The most distinctive residue of this site is a lysine: a positive charge beside a leucine, on a surface that is otherwise largely greasy or small. The target is a STAS domain-containing protein from an unclassified Candidatus Riflebacteria bacterium, and the binder is an antibody Fv, one heavy-chain and one light-chain variable domain. Every structure and every binding outcome described here was computed; none was measured in a laboratory.

Target sequence: MSGNINYKFTDKVFIAEIAGYAELTLMEGLVEKFFEKLDEDFTDFVFNFARMTLINSSALGKLLEIISEGMGRDGVKILFCSIPATSKLGMASLGILDYVEEFASVEEALLRLKSA

Starting binder, heavy chain then light chain: VH: QVQLLESGGKLVKPGGSLRLSCAASGFTINDYNMIWIRQAPGKGLEWISYIFKNSNDTIYADSLMGRFTISRDNAKNSLYLQMNSLRTEDTAVYYCARKSPPFMIGGIFIYAIDHWGQGTLVTVSS VL: DIVMTQSPLSLPVTPGEPASISCRSSQSLEFSEGYSKLEWYLQKPGQSPQLLIYLVSNRFSGVPDRFSGSGSGTDFTLKISRVEAEDAGVYYCMQMLFAPITFGGGTKVEIK

Here is the predicted structure of the unmutated complex.
């Protein structure tokens, strides 16, 4: 079982679509890209989980690492989209969802960013 | 003080339906993730269903085969479990439970199940 | 599904003696180095379960310091340094990182 992440970096908006199995190696790549763009002064980060089928404990930990770093930066917004309900349990149990805005779709998240 | 009080458990024939209630006091039910867990006589704990705060997102144990529905009524500060097509193996004490407020450990917020109701007994028998 | 396996199933203990309960998960519960998400519950006779320990080793409010938890990854231990009569009941480990939420089979601690 494998996963991949598709990135789009438009107008200082970071968009990542996580697909398939989210595990340590895949999510280490996500963390690396997130830090890179955070250092390039990106402040709007959208994580789309619509195609994610499975997530393990270490991948959940990497999401927690992302939100912990984002919380330490002024003006950073982290938006999560289309979280599968079964994967949402682990995110909720680790407090990840307390630090992000949730949306049903990436389109709704992008609209939220435009109205800011 | 936080309290959860289940009610509605009774003797029901197989194929029947039953709605369990859980009245919450000392907190606003919509601010918390809520959980149903059951325990058959002399057996261990089995998770049934979970409802996320602020939404209608729900998850269920696959073993229920779509027979049970979790819901809440924020105006009555109550959680519900609608049980349909009841079977003898559904005989159990049913507990309502709450996901805790955050615990801060090592700079992260984490959660556990911090309150359980007293339970209500459902008996499914001919 | 994550299978939680407890041992022993029954644990008779003389008051004042230590007790040790093991829990193993079928998958790692470690989300960060040194941090695993595993909880312990106690169900005293005739009562509903109560939270005892969260995040492997943290005692919930009001839990005596004779209770301690340890472990990481897939292997976890609950210890009672000096068992008291009020400690009788069934102890459950639980994971809630993955749906379905799953409990261990329970360890019944009985006072001899």
């Amino acid at each position: 079982m494998s996963g991949n992440i598709n990135y789009k970096f438009t107008d200082k908006v970071f968009i990542a679509e996580i697909a398939g199995y989210a595990e340590l190696t895949l999510m280490e790549g996500l963390v690396e890209k997130f830090f890179e763009k955070l250092d390039e002064d990106f402040t709007d980060f959208v994580f789309n989980f619509a195609r994610m089928t499975l997530i393990n404990s270490s991948a959940l930990g990497k999401l927690l690492e992302i939100i912990s770093e984002g919380m330490g930066r002024d003006g950073v917004k982290i938006l999560f989209c289309s979280i599968p309900a079964t994967s949402k349990l682990g995110m909720a149990s680790l407090g990840i969802l307390d630090y992000v805005e949730e949306f049903a779709s990436v389109e709704e998240a992008l609209l939220r960013l435009k109205s800011a | 003080q936080v309290q959860l009080l289940e009610s509605g458990g009774k003797l029901v024939k197989p194929g029947g339906s039953l709605r369990l209630s859980c009245a919450a006091s000392g907190f606003t039910i919509n601010d918390y993730n809520m959980i149903w867990i059951r325990q058959a006589p002399g057996k261990g704990l089995e998770w049934i269903s979970y409802i996320f705060k602020n939404s209608n997102d729900t998850i269920y144990a696959d073993s229920l085969m779509g027979r049970f529905t979790i819901s809440r009524d924020n105006a009555k500060n109550s959680l519900y479990l609608q049980m349909n097509s009841l079977r003898t193996e559904d005989t159990a004490v049913y507990y309502c439970a709450r996901k805790s407020p955050p615990f801060m450990i090592g700079g992260i917020f984490i959660y556990a199940i911090d309150h359980w109701g007293q339970g209500t007994l459902v008996t499914v028998s001919s | 599904d994550i299978v939680m396996t407890q041992s022993p199933l029954s644990l008779p203990v003389t008051p004042g003696e230590p007790a040790s309960i093991s829990c193993r998960s079928s998958q790692s519960l470690e989300f960060s180095e040194g941090y695993s998400k595993l909880e312990w519950y106690l169900q005293k006779p005739g009562q509903s379960p109560q939270l005892l320990i969260y995040l492997v080793s943290n005692r919930f409010s009001g839990v005596p310091d004779r209770f301690s938890g340890s472990g990481s990854g897939t292997d976890f231990t609950l210890k009672i340094s000096r068992v008291e009569a009020e400690d009788a009941g069934v102890y459950y480990c639980m994971q809630m990182l993955f749906a379905p939420i799953t409990f261990g089979g329970g360890t019944k601690v009985e006072i001899k």

Residues were numbered sequentially along each chain, not by an antibody scheme. The lysine is target Lys88, and its neighbour is Leu89. In the starting model, heavy-chain Phe52 lay across both, while heavy-chain Asp57 formed a salt bridge with Lys88. Heavy-chain Lys53 paired with target Asp98. The third heavy-chain loop ran along target residues Ala92 to Tyr99 and reached Leu64. The light chain covered the edge around target Ser57, Leu60 and Leu94. This starting design was the first reference.

The first round made two substitutions: heavy-chain isoleucine 108 to asparagine, in the third loop, and light-chain glutamate 30 to asparagine, in the first loop. Together they were predicted to weaken binding, so the reference stayed. Ile108 had rested on target Leu64, and Asn108 still did, but a polar side chain probably suits that greasy neighbour less well. Light-chain residue 30 kept its hydrogen bond to Ser57, which came from the backbone. The pair was not separated, so the blame could not be assigned.

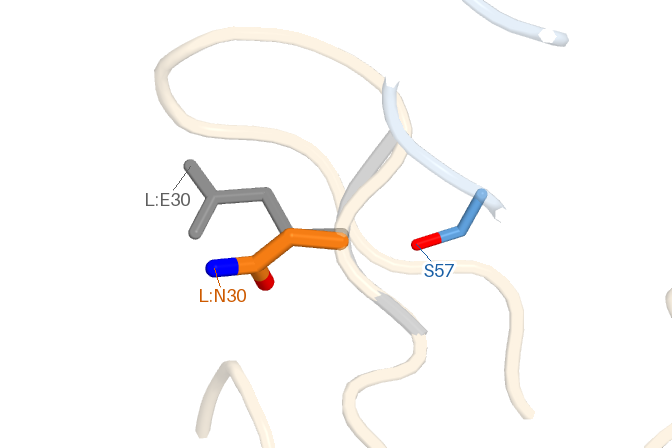
Close-up of light-chain glutamate 30 to asparagine, with the old side chain in gray, the new one in orange and target Ser57 in blue. Each close-up shows one of several predicted models, with close polar atoms joined by dashes; only those that persist from model to model count as bonds in the text.

Next came heavy-chain phenylalanine 52 to glycine, in the second loop, with light-chain leucine 97 to isoleucine, in the third. The variant scored far below the reference, which was kept. Phe52 had covered target Lys88 and Leu89; Gly52, with no side chain, held no steady contact. Light-chain Ile97 still met Leu60 and Leu94 and added Ser57, but the backbone pairing with target Gly90 was gone. The lost aromatic surface is a likely part of the cost, though either substitution could have contributed.

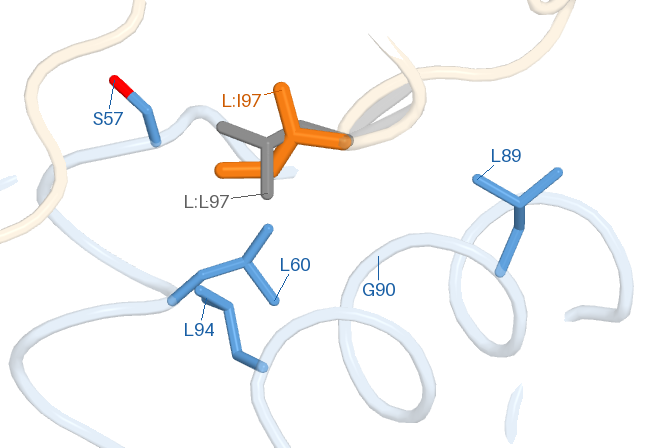
Close-up of light-chain leucine 97 to isoleucine, with target Ser57, Leu60, Leu89, Gly90 and Leu94.

Heavy-chain isoleucine 108 to leucine was then paired with light-chain isoleucine 101 to valine, in the third light-chain loop. Predicted binding was essentially unchanged, and the reference stood. Leu108 remained against target Leu64, and Val101 remained against Leu89. Both substitutions exchanged one greasy side chain for another, which may be why so little happened. Nearby, heavy-chain Lys99 gave up its hydrogen bond to the backbone of Ala92 for one to Ser93.

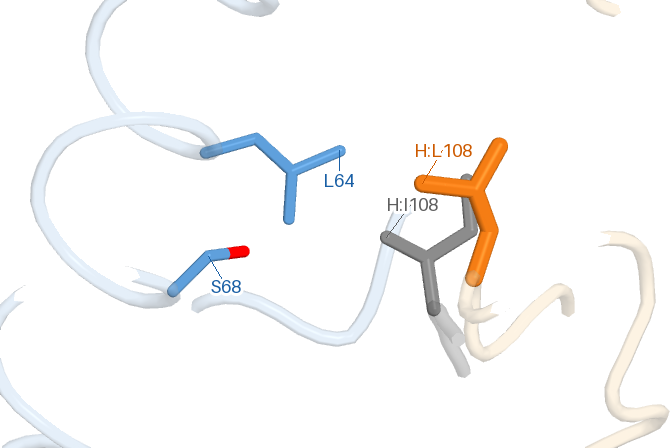
Close-up of heavy-chain isoleucine 108 to leucine, with target Leu64 and Ser68.

The following round combined heavy-chain phenylalanine 52 to lysine with light-chain methionine 96 to tyrosine. It scored far below the reference, which was retained. The model gave no trustworthy placement for this variant, so there were no new contacts to read. Before the change, Phe52 had lain on Lys88 and Leu89, and the backbone of light-chain Met96 had hydrogen-bonded to target Ser93. A second lysine beside Lys88 would be expected to meet charge repulsion, but the tyrosine might also have done harm.

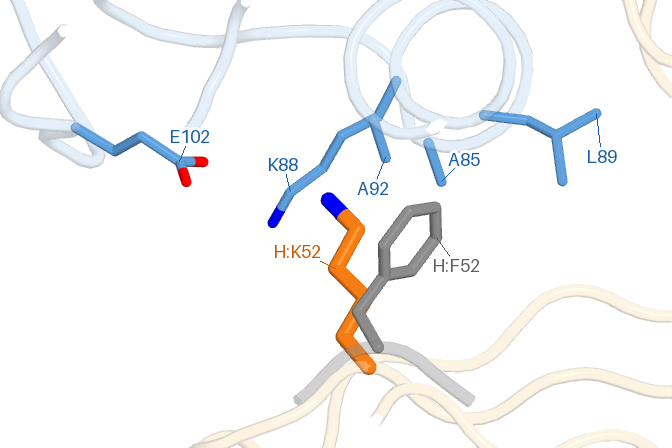
Close-up of heavy-chain phenylalanine 52 to lysine, the variant laid onto the earlier design's pose, with target Ala85, Lys88, Leu89, Ala92 and Glu102.

Two aromatics of the third heavy-chain loop changed next: phenylalanine 109 to leucine and tyrosine 111 to isoleucine. The variant scored level with the reference, and nothing was carried forward. Phe109 had stacked against target Tyr99 and paired its backbone with Gly95; Leu109 kept only a packing contact with Gly95. Tyr111 had touched Ser93, Gly95 and Asp98, with hydrogen bonds to Ser93 and Asp98; Ile111 kept only packing against Ser93. The contacts listed here do not explain why such losses cost so little.

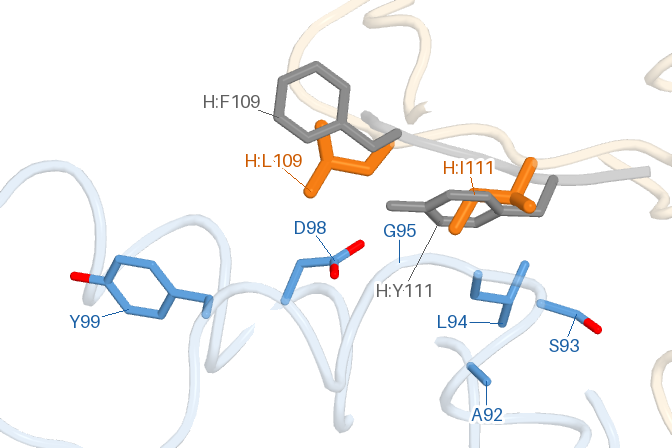
Close-up of heavy-chain tyrosine 111 to isoleucine and phenylalanine 109 to leucine, with target Ala92, Ser93, Leu94, Gly95, Asp98 and Tyr99.

Heavy-chain tyrosine 111 to glycine was tried alongside light-chain phenylalanine 31 to valine, in the first light-chain loop. Again there was no clear predicted difference, and the reference remained. Gly111 made only a faint contact with target Ser93. Light-chain Phe31 had filled a space among Gly61, Leu64 and Leu94; the smaller Val31 met Ser57 and Leu94 instead. Heavy-chain Phe52 gained contact with Ala92 and heavy-chain Pro102 with Asp98, which may have offset part of the loss.

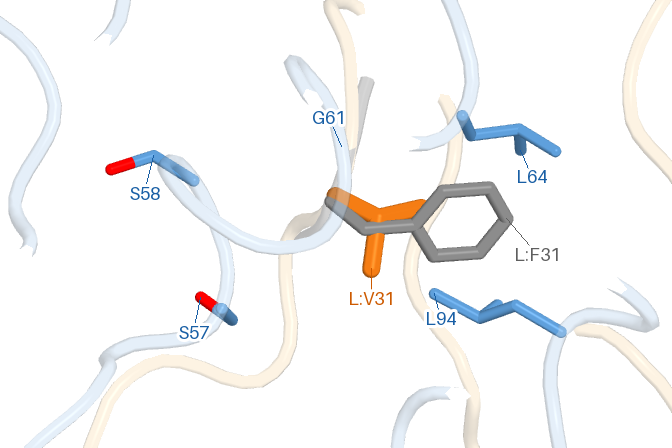
Close-up of light-chain phenylalanine 31 to valine, with target Ser57, Ser58, Gly61, Leu64 and Leu94.

In the next round, lysine 99 became aspartate and phenylalanine 109 became proline, both in the third heavy-chain loop. This pair was predicted to strengthen binding, and it became the new reference. Lys99 had used its side chain to hydrogen-bond to the backbone of target Ala92, whereas Asp99 found no steady partner. Pro109 kept the backbone pairing with Gly95 and the contact with Tyr99. Heavy-chain Phe52 now also reached Ala92, but Asp57 came close to target Glu102, another negative charge. These contacts do not account for the gain, and the two substitutions were not tested apart.

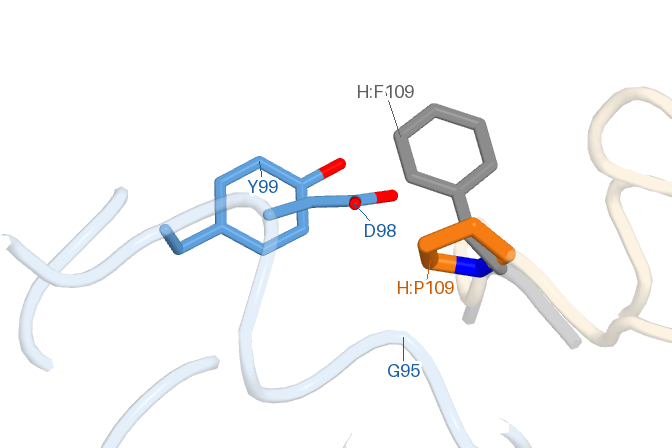
Close-up of heavy-chain phenylalanine 109 to proline, with target Gly95, Asp98 and Tyr99.

On that reference, heavy-chain phenylalanine 52 was changed to tyrosine and heavy-chain proline 102, in the third loop, to isoleucine. The variant scored above the reference and replaced it. Tyr52 kept the contacts with target Lys88, Leu89 and Ala92, and its side chain added a hydrogen bond to the backbone of Leu89. An aromatic ring with a polar group plausibly suits this mixed patch. Residue 102 had no steady target contact before or after, yet its share in the gain cannot be excluded. Heavy-chain Ile108 also spread onto Ile67 and Ser68.

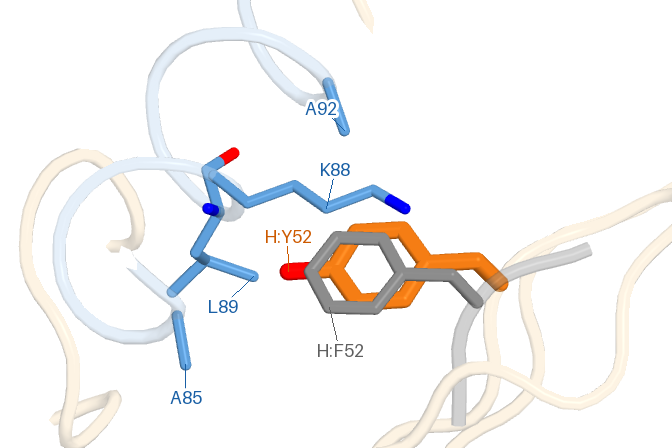
Close-up of heavy-chain phenylalanine 52 to tyrosine, with target Ala85, Lys88, Leu89 and Ala92.

Charge was at issue in the round that took heavy-chain aspartate 57 to glutamate and tyrosine 111 to lysine. The outcome was a predicted tie, so Asp57 and Tyr111 stayed. Glu57 preserved the salt bridge with target Lys88 and remained close to Glu102. Lys111 exchanged the tyrosine's hydrogen bond to Asp98 for a salt bridge, while the backbone pairing with Ser93 survived. One suitable polar partner for Asp98 probably stood in for another.

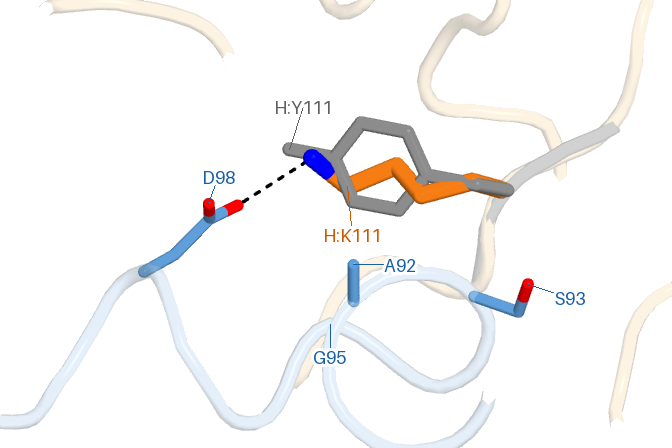
Close-up of heavy-chain tyrosine 111 to lysine, with target Ala92, Ser93, Gly95 and Asp98.

Two larger side chains followed: heavy-chain isoleucine 105 to phenylalanine and light-chain serine 28 to tyrosine. They left predicted binding about where it was, and the reference did not move. Ile105 had only grazed target Leu64; Phe105 made fuller contact. Light-chain residue 28 hydrogen-bonded to Ser57 through its backbone both before and after, so its new side chain added no recorded contact. Meanwhile, heavy-chain Pro109 lost its backbone pairing with Gly95, which may have balanced the extra packing.

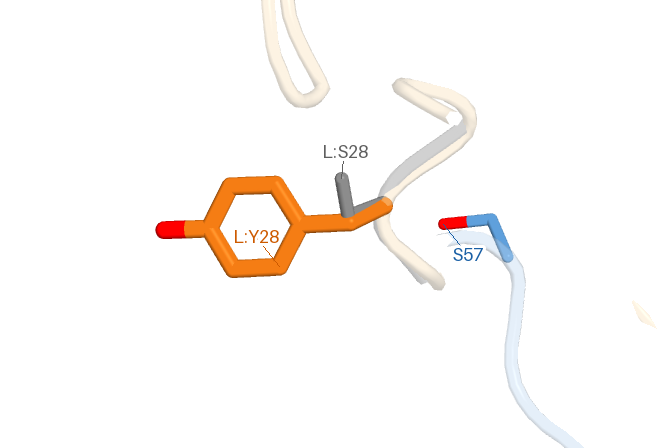
Close-up of light-chain serine 28 to tyrosine, with target Ser57.

The next variant returned two heavy-chain positions to their starting residues: tyrosine 52 to phenylalanine and proline 109 to phenylalanine. It scored on a par with the reference, which was kept. Phe52 lost the hydrogen bond to the backbone of Leu89 but retained the packing and touched target Leu97 as well. Phe109 made only light contact with Leu94, Gly95 and Tyr99. The preserved aromatic surface at 52 may have limited the cost. This tie also warns against giving Tyr52 or Pro109 sole credit for the earlier gains.

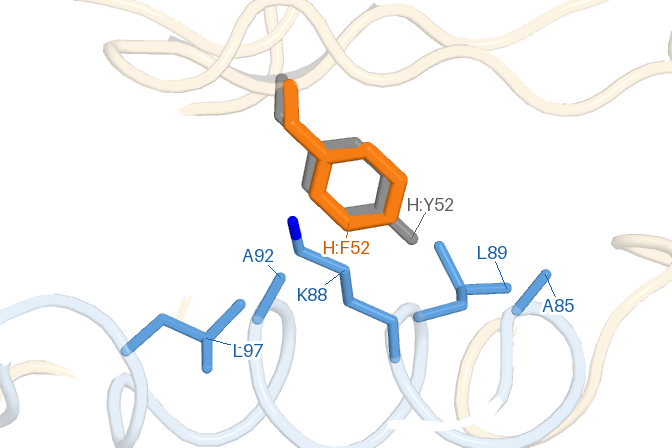
Close-up of heavy-chain tyrosine 52 to phenylalanine, with target Ala85, Lys88, Leu89, Ala92 and Leu97.

Heavy-chain tyrosine 52 to isoleucine was then joined by isoleucine 105 to leucine. No real change was predicted, and the reference held. Ile52 still lay against Lys88 and Ala92 but lost both its packing and its hydrogen bond at Leu89. Leu105 grazed Leu64 just as Ile105 had. Heavy-chain Ile59 took up contact with Lys88 and Leu89, so neighbouring greasy surface may have compensated.

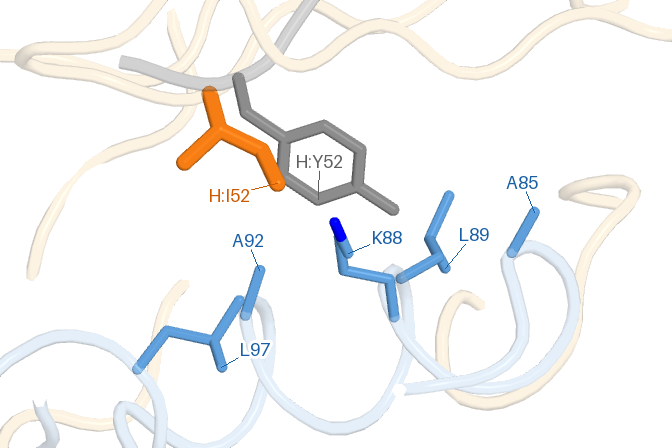
Close-up of heavy-chain tyrosine 52 to isoleucine, with target Ala85, Lys88, Leu89, Ala92 and Leu97.

Glycine 107 to methionine, in the third heavy-chain loop, was combined with light-chain isoleucine 101 to leucine. The result was indistinguishable from the reference, which stayed in place. Met107 settled against target Met71, and its backbone hydrogen-bonded to Tyr99. Against that, heavy-chain Gly106 lost its backbone hydrogen bond to Ser68, Ile108 lost Ile67, and light-chain Leu101 met Leu89 only lightly. Gains and losses may have cancelled.

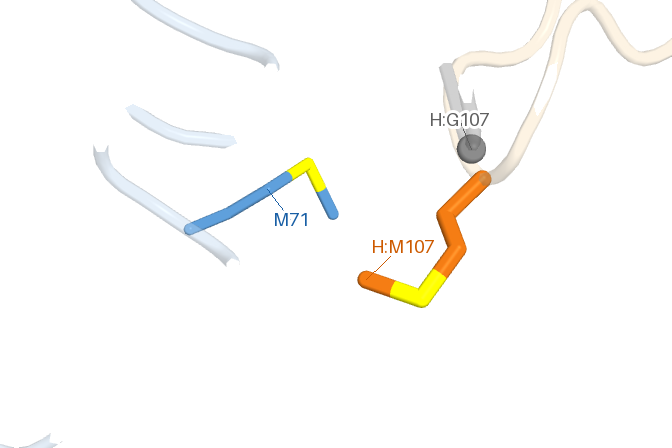
Close-up of heavy-chain glycine 107 to methionine, with target Met71.

Another round changed heavy-chain tyrosine 52 to asparagine and light-chain alanine 99 to aspartate, in the third light-chain loop. It too was predicted to bind about as well as the reference, and neither substitution was adopted. The small, polar Asn52 made only slight contact with Ala92 and Leu97, giving up Lys88 and Leu89. Light-chain Asp99 kept Leu89 and added Thr86, while heavy-chain Ile59 returned to Leu89. Those additions may have made up for the lost ring.

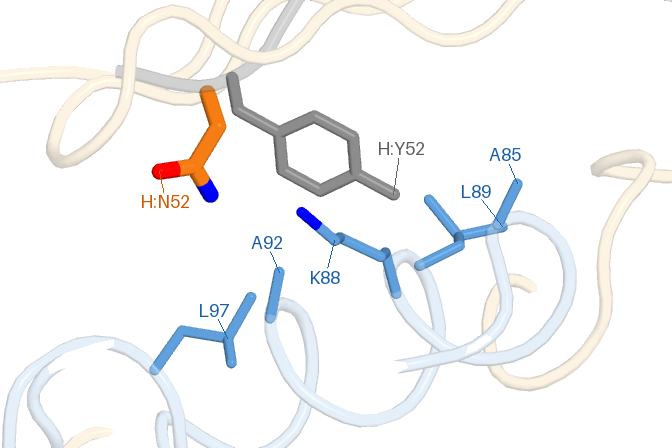
Close-up of heavy-chain tyrosine 52 to asparagine, with target Ala85, Lys88, Leu89, Ala92 and Leu97.

The best design overall was therefore the one with heavy-chain Asp99, Pro109, Tyr52 and Ile102. It was predicted to bind far better than the starting design, with a confidently modelled interface.

Final binder, heavy chain then light chain: VH: QVQLLESGGKLVKPGGSLRLSCAASGFTINDYNMIWIRQAPGKGLEWISYIYKNSNDTIYADSLMGRFTISRDNAKNSLYLQMNSLRTEDTAVYYCARDSPIFMIGGIPIYAIDHWGQGTLVTVSS VL: DIVMTQSPLSLPVTPGEPASISCRSSQSLEFSEGYSKLEWYLQKPGQSPQLLIYLVSNRFSGVPDRFSGSGSGTDFTLKISRVEAEDAGVYYCMQMLFAPITFGGGTKVEIK

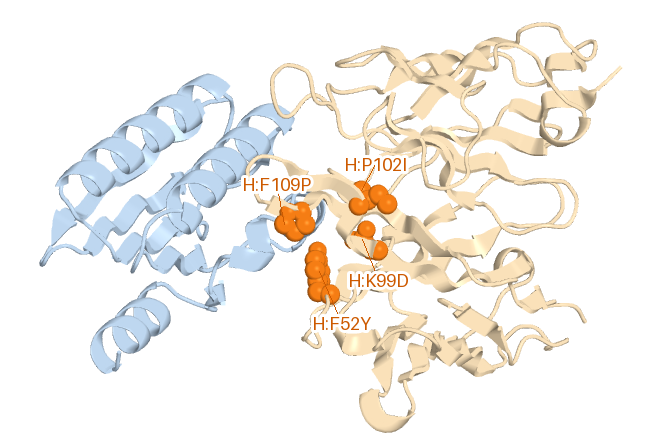
The whole final complex, with the target in pale blue, the binder in pale orange and the side chains that differ from the start shown as orange spheres.

What does this target want from a binder? Over Lys88 and Leu89, the predictions favor an aromatic side chain at heavy-chain 52, with a negative charge at 57 to pair with the lysine. Glycine and lysine at 52 are best avoided, although each was tested with a second substitution; isoleucine and asparagine were tolerated in the later design. Near Leu64, heavy-chain 108 should stay greasy: leucine served as well as isoleucine, while asparagine appeared in a weaker pair. Heavy-chain Lys53 opposite Asp98 is a sensible contact to keep, but it was never tested.

Heavy-chain 111 was forgiving, since isoleucine, glycine and lysine all held level in their pairs. At light-chain 101, a greasy residue against Leu89 was enough. Light-chain leucine 97, with its backbone pairing to Gly90, is prudent to keep, as its only replacement came in a much weaker pair. Finally, the predictions favor aspartate 99 with proline 109, and tyrosine 52 with isoleucine 102, as pairs. Which member of each matters most remains open.